Nanobody substitutions against a STAS/SEC14 domain-containing protein

The nanobody covers a surface of helices, loops and strands on a STAS/SEC14 domain-containing protein from Bacteroidota. Hydrophobic side chains lie there beside exposed backbone and several charged residues. All structures and changes in binding described here are computed, and none has been checked by experiment.

Target sequence: MSTVVSQAEKVTIKEQTDVQAAMITFHGSLKSEEYRAAMLSNYDLCQQPHIKNWLQNNTDAGVLSLDDQKWVSENLIPKAAQEVEKIAVVVSKDVFRKFAAKNILDKQKGKLNFQYFNNLEDAKAWLKA

Starting nanobody: EVQLLESGGGEVQPGGSLRLSCAASGFTFSDYDMSWYRQAPGKQREWVSTIDDDGNIDYAESVKGRFTISRDNAKNTLYLQMSSLRAEDTAVYYCAKIELTEGDFYPYVNYYWGQGTLVTVKP

This is the structural model for those sequences.
């Protein structure tokens, strides 16, 4: 069951009650200010007491600038990690295969409760565990 | 600036064939993986096939044996030969350049998309 919290042309934020998640979905590339505002809005949703998880669907995402990548790593993730138990990011199957081939999935093990998935169903199953 | 321009779409009867092309510019084409994706009405964009910079090829299960990806690095062009087309192959087909940016903490993948070319397989 899901409830739309915010709907824009290139980004949707939903509450996914079955996995207690704040879910953000991207479609194409956003301007830096729009991207950061959307990420902060999903973070704000994670502060609700019934939200335990961050679920991000990047299967239709576009380009993210190096400045925004740095901002996410340095500013957003440390804050979100304090508010959520698990972070799941869904990527396309070809991206997932590249991550596996580069041993990126193994490097994530044990640092944060953070995982990549190649489909939404596996991500949700992991969030329920 | 990265530019990807798809062409070759159109209407075709079931069982028919089409060849899609993607003209690329603004980057060193031979250094990058190139992919085809498609998006049917009302559905999420889905991966179809990838050919990497070494020429290794992979396909989605739904198109194996019917579609052939190839590239011509001298012409900066990506191709998709589609055969035995079915109604479920109707979609806008997108050329994609894939760029993996490794950070210290979390890697990122950037997709550069073309405008797309419509393939319609008549019922």

Numbering runs sequentially along each chain and follows no antibody scheme. Target residues are always identified as such, and all others are the nanobody's. Its third binding loop, CDR3, makes most of the starting contacts. Each round modifies the running best, initially the starting nanobody, and is compared with it.

Q: In round 1, are I98L, V109I and Y112A likely to hurt the interaction with the target?

A: Yes, they are predicted to hurt it and are dropped. In CDR3, I98 rests against target K98, V109 against target V95 and F99, and Y112 against target V63. Two substitutions reshape hydrophobic side chains and the third removes a ring. Any could disturb the fit, but the variant cannot be placed reliably, so the cause stays open.

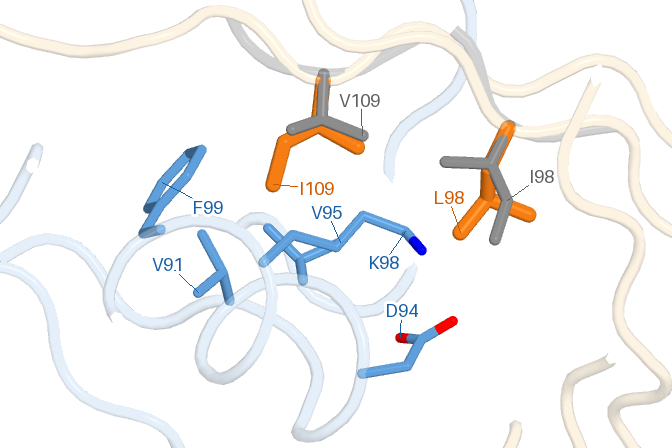
V109I and I98L are laid onto the earlier pose near target V95, K98 and F99, with old side chains gray, new ones orange and target residues blue. In every panel, a dashed line is a polar contact in that particular model; a bond that most other predictions lack is treated as absent in the text.

Q: What does V109Y do to complex formation in round 2?

A: Complex formation is predicted to be strongly disfavoured, so valine stays. Its compact side chain meets target V95 and F99. No dependable structure emerges with tyrosine, whose ring may be too large for that space.

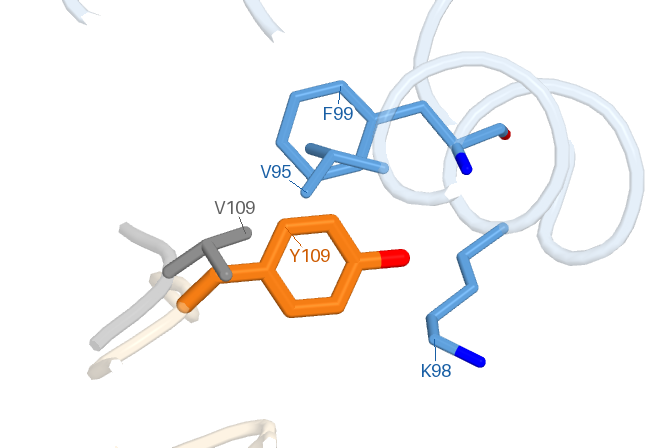
V109Y is overlaid on the earlier pose beside target V95, K98 and F99.

Q: In round 3, is the effect of V109P and N110V on affinity positive, negative or null?

A: Strongly negative, by prediction, and neither is kept. N110 touches target V63 and hydrogen bonds to the backbone of target L64. A valine side chain cannot make that bond, and proline at 109 could distort the loop. Both explanations are inferences, since the new arrangement is uncertain.

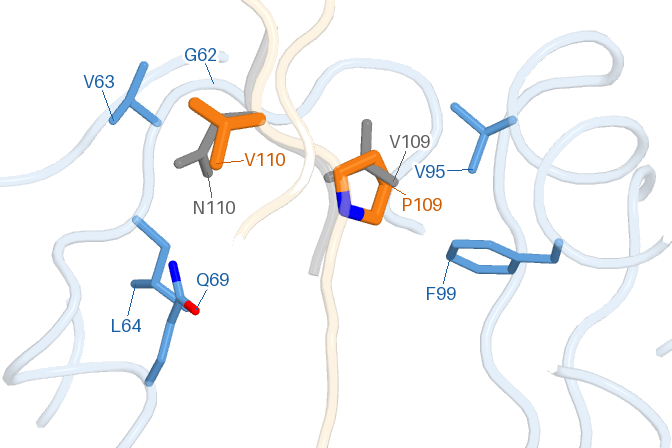
V109P and N110V are superimposed on the earlier pose near target V63, L64, V95 and F99.

Q: Is round 4, with D58Y, Y106F and Y108F, a gain, a loss or neutral for binding?

A: A predicted gain, making this the running best. In CDR2, position 58 trades a salt bridge with target R97 for packing against it. F106 keeps target I77 and F114 but loses target Q108. F108 gives up a hydrogen bond to the backbone of target Q69, while touching target V72 as well as L64 and Q69. Rings without hydroxyls may suit this largely hydrophobic patch, though no substitution can be credited alone.

Elsewhere, T101 gains a hydrogen bond to target Q69, and T50 settles against target D94 as S35 loses its bond to that residue.

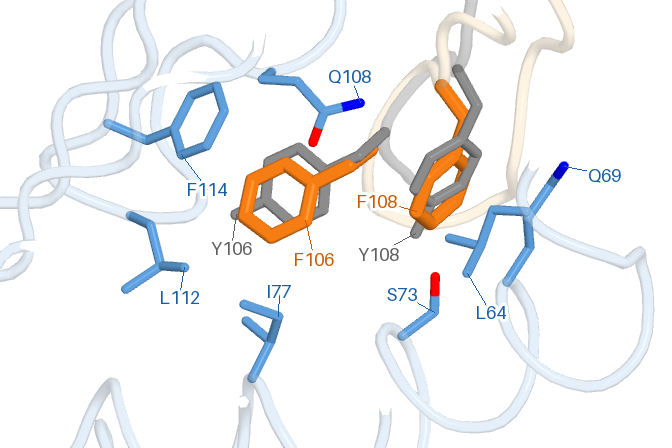
Y106F and Y108F appear with target L64, Q69, I77 and F114.

Q: Would I98G, N110T and Y111S harm the interaction in round 5?

A: Yes, severe harm is predicted, and they are discarded. In the running best, I98 only grazes the target and N110 bonds to target L64. Y111 lies against target A61 and V95, and its backbone bonds to that of target G62. The replacements may undo this support, but their contacts cannot be assigned with confidence.

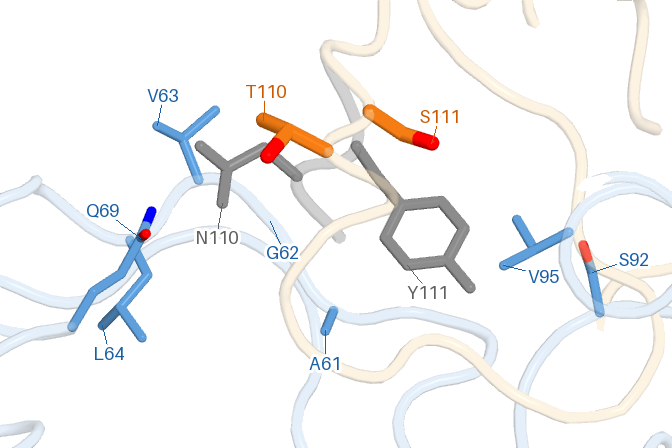
Y111S and N110T are laid onto the earlier pose near target A61, G62, L64 and V95.

Q: How do D33E, V109T and Y111F affect complex formation in round 6?

A: It is predicted to be heavily disfavoured, so the running best stands. D33, in CDR1, forms a salt bridge with target K98, and glutamate keeps the charge but lengthens its reach. Threonine adds polarity where V109 meets target V95, and F111 lacks a hydroxyl. Without a trustworthy structure, these modest changes do not explain so large a loss.

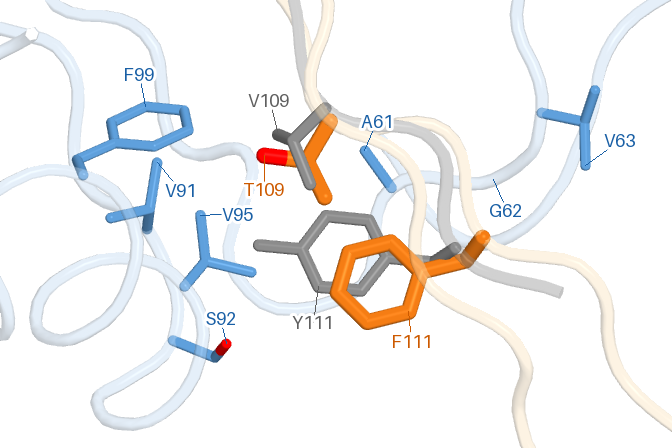
Y111F and V109T are shown with target A61, S92, V95 and F99.

Q: In round 7, do F105M and P107Y have a positive, negative or null effect on affinity?

A: The computed effect is positive, and both carry forward. M105 touches target L112, replacing the contacts of F105 with target I77 and K111 and its backbone bond to target Q108. Y107 keeps proline's contact with target I104 and the backbone bond to target Y116, and also reaches target F99. That meeting of aromatic rings may help, although this round cannot separate the substitutions. Meanwhile, T101 shifts from hydrogen bonding with target Q69 to packing against it.

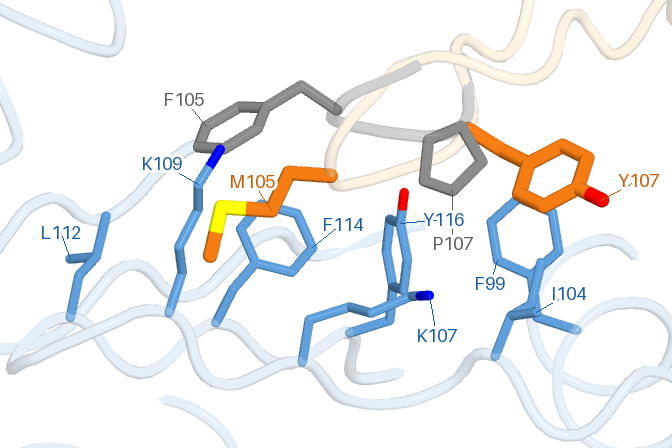
P107Y and F105M appear among target F99, I104, L112 and Y116.

Q: Does round 8, with Y107P and N110V, count as a binding gain, a loss or neutral?

A: A large predicted loss, and the pair is set aside. Proline removes the ring that meets target F99, and valine removes the amide that bonds to target L64. Either could matter, and the model offers no reliable placement.

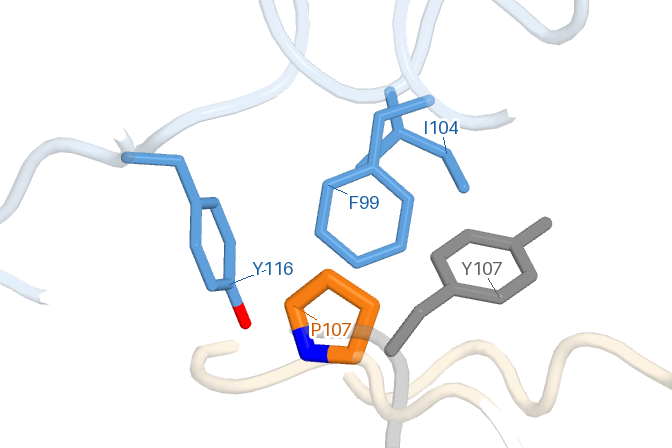
Y107P is shown beside target F99, I104 and Y116.

Q: Is T101Q likely to weaken the interaction in round 9?

A: No, it is expected to stay about the same, so threonine remains. Glutamine still touches target Q69 and adds a hydrogen bond to it, while M105 loses contact with target L112. An extra hydrogen bond need not help, perhaps because it replaces bonds to water.

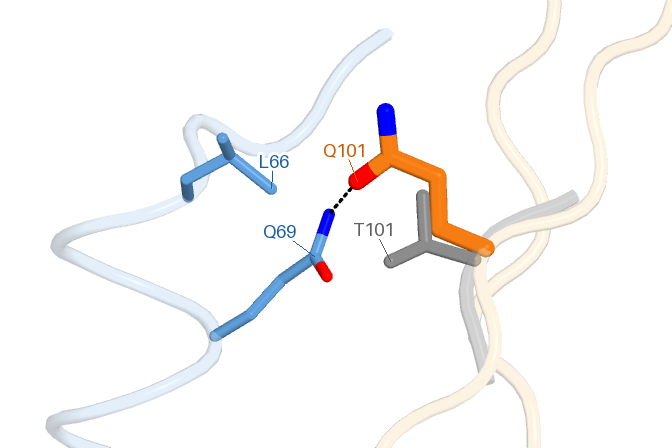
T101Q is drawn with target L66 and Q69.

Q: What happens to complex formation with F106Y, N110L and Y111V in round 10?

A: It is predicted to be much less favourable, and none is retained. A hydroxyl returns to the ring beside target I77 and F114. Aliphatic side chains replace both the amide bonded to target L64 and the ring against target A61 and V95. Those removals plausibly matter, but the resulting contacts are unknown.

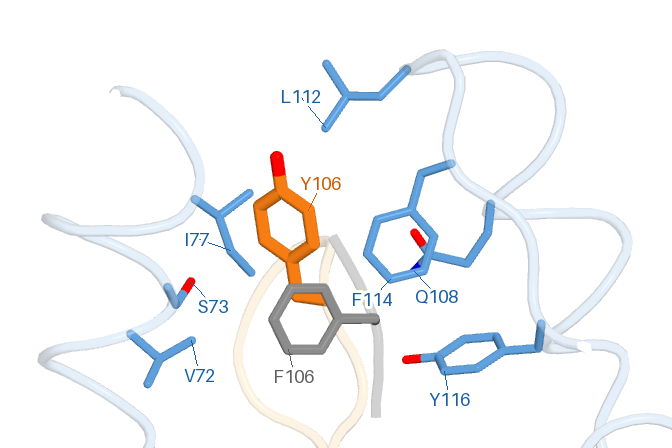
F106Y appears near target V72, I77, L112 and F114.

Q: Is the effect of Y107F, Y111R and Y112R on affinity positive, negative or null in round 11?

A: Sharply negative in the prediction, so the tyrosines stay. Y107 meets target F99 and I104, while Y111 and Y112 cover target A61, V95 and V63. Two charged, flexible arginines may suit those nonpolar residues poorly, though no convincing complex is available to test the idea.

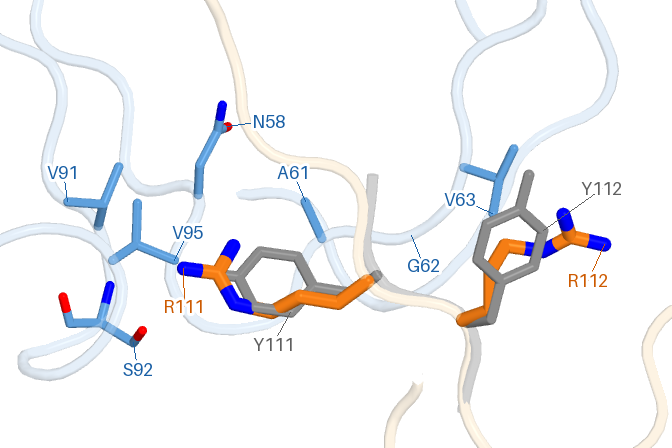
Y111R and Y112R are overlaid on the earlier pose near target A61, V63 and V95.

Q: How should N110T be labelled for binding in round 12: gain, loss or neutral?

A: A large computed loss, so asparagine is kept. Threonine still touches target V63 but loses the hydrogen bond to the backbone of target L64. The backbone bond between Y111 and target G62 also disappears, although S35 regains its bond to target D94. Threonine is polar, yet it apparently lacks the reach and geometry to hold CDR3 against this target loop.

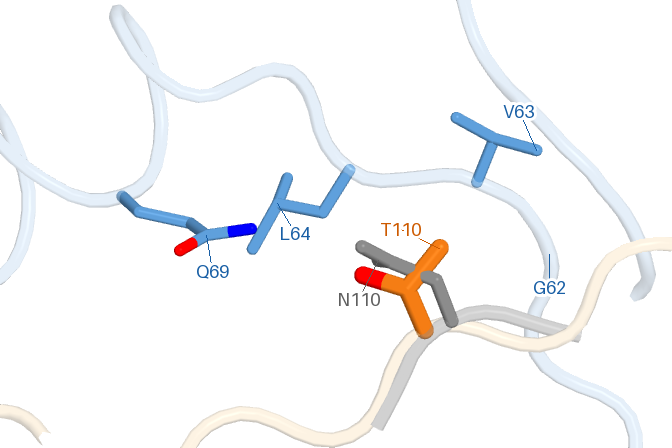
N110T is shown with target G62, V63 and L64.

Q: In round 13, is Y111L likely to hurt the interaction?

A: Yes, it is predicted to hurt badly and is not adopted. Leucine only brushes target A61, G62, V63 and V95, where tyrosine has close packing and a backbone bond. Framework W113 also loses its bond to the backbone of target A61, while S35 gains one to target D94. Hydrophobicity alone seems insufficient at position 111.

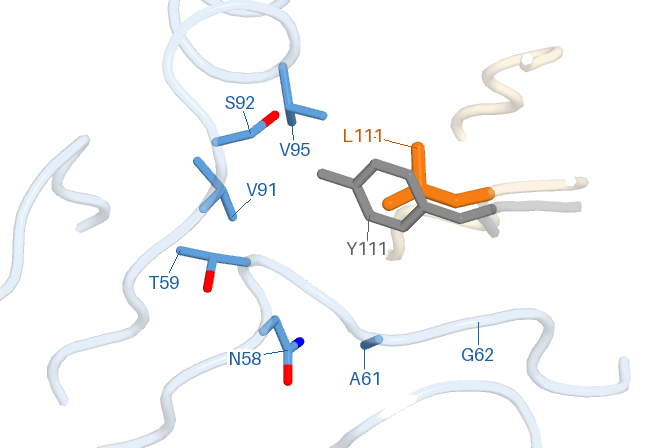
Y111L appears beside target A61, G62, S92 and V95.

Q: What is the outlook for complex formation with Y58W, F106W and Y111D in round 14?

A: It is predicted to be strongly disfavoured, leaving the running best unchanged. Bulkier rings replace those against target R97 and target I77 and F114, while a short acid replaces the ring against target A61 and V95. Crowding or a buried charge could be responsible, but the binding arrangement is unresolved.

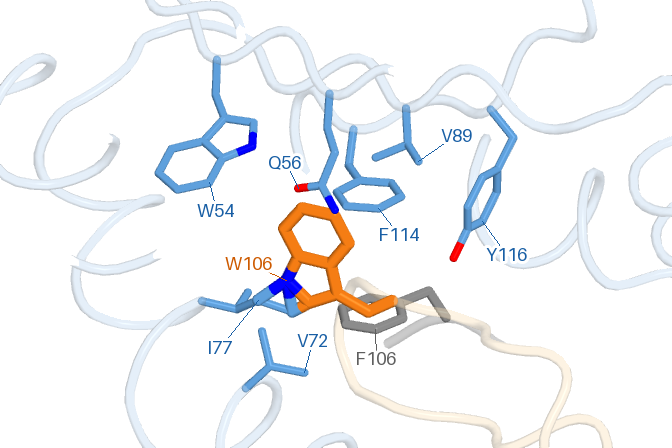
F106W is drawn among target V72, I77, F114 and Y116.

Q: Does Y58F have a positive, negative or null effect on affinity in round 15?

A: Roughly null, as modelled, and tyrosine stays. Both rings lie against target R97, suggesting that the hydroxyl contributes little.

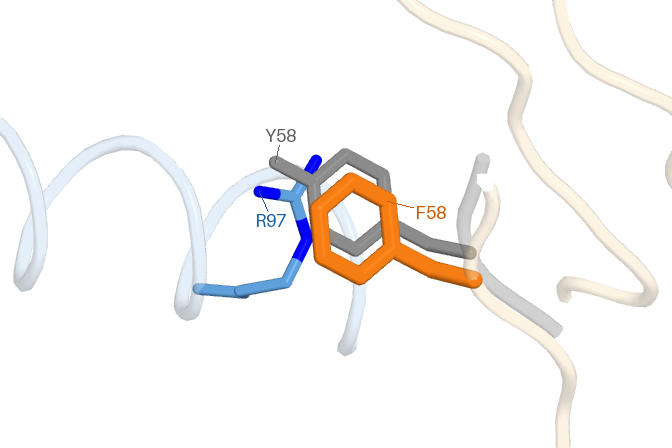
Y58F is shown next to target R97.

Q: In round 16, is M105F a gain, a loss or neutral for binding?

A: A predicted gain, and it becomes the running best. Phenylalanine keeps methionine's contact with target L112 and adds target S73 and I77, so its broad ring probably fills this patch better. Elsewhere, E102 gains a salt bridge with target K109, D104 meets target S73, and Y111 meets target S92.

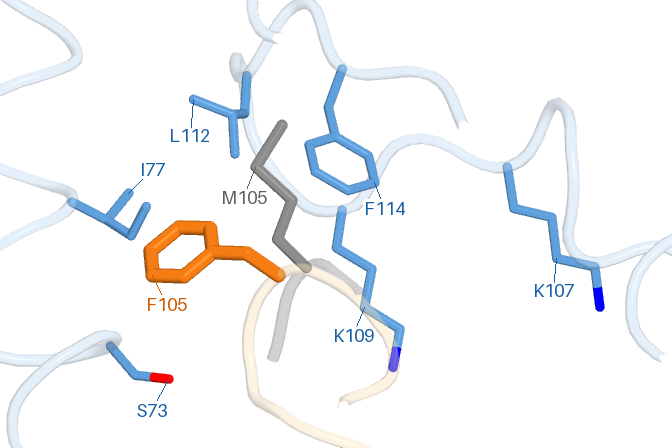
M105F appears with target S73, I77, K109 and L112.

The round 16 design is the overall best. It differs from the start by D58Y, Y106F, P107Y and Y108F, and is predicted to bind far better, with a confidently modelled interface. It differs from the round 4 design only by P107Y, which supports a benefit from that tyrosine.

Final nanobody: EVQLLESGGGEVQPGGSLRLSCAASGFTFSDYDMSWYRQAPGKQREWVSTIDDDGNIYYAESVKGRFTISRDNAKNTLYLQMSSLRAEDTAVYYCAKIELTEGDFFYFVNYYWGQGTLVTVKP

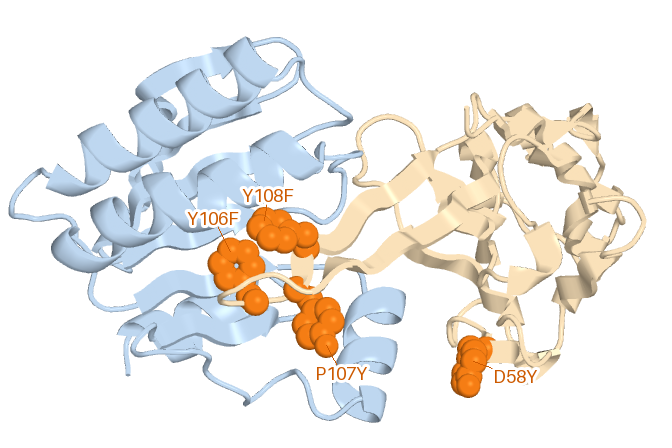
The whole final complex shows the target in pale blue and the nanobody in pale orange, with side chains that differ from the start as orange spheres.

The predictions favour an aromatic stretch in CDR3: F105 and F106 against target I77 and L112, Y107 against target F99 and I104, and F108 against target L64 and V72. They then favour a compact valine at 109, an asparagine at 110 that bonds to the target backbone, and a tyrosine at 111 against target A61, S92 and V95. Around this core, D33 and R45 form salt bridges with target K98 and D60 respectively. Position 58 accepts tyrosine or phenylalanine, and 101 accepts threonine or glutamine. The clearest things to avoid are a bulky ring at 109, loss of the amide at 110, and a smaller, nonaromatic side chain at 111.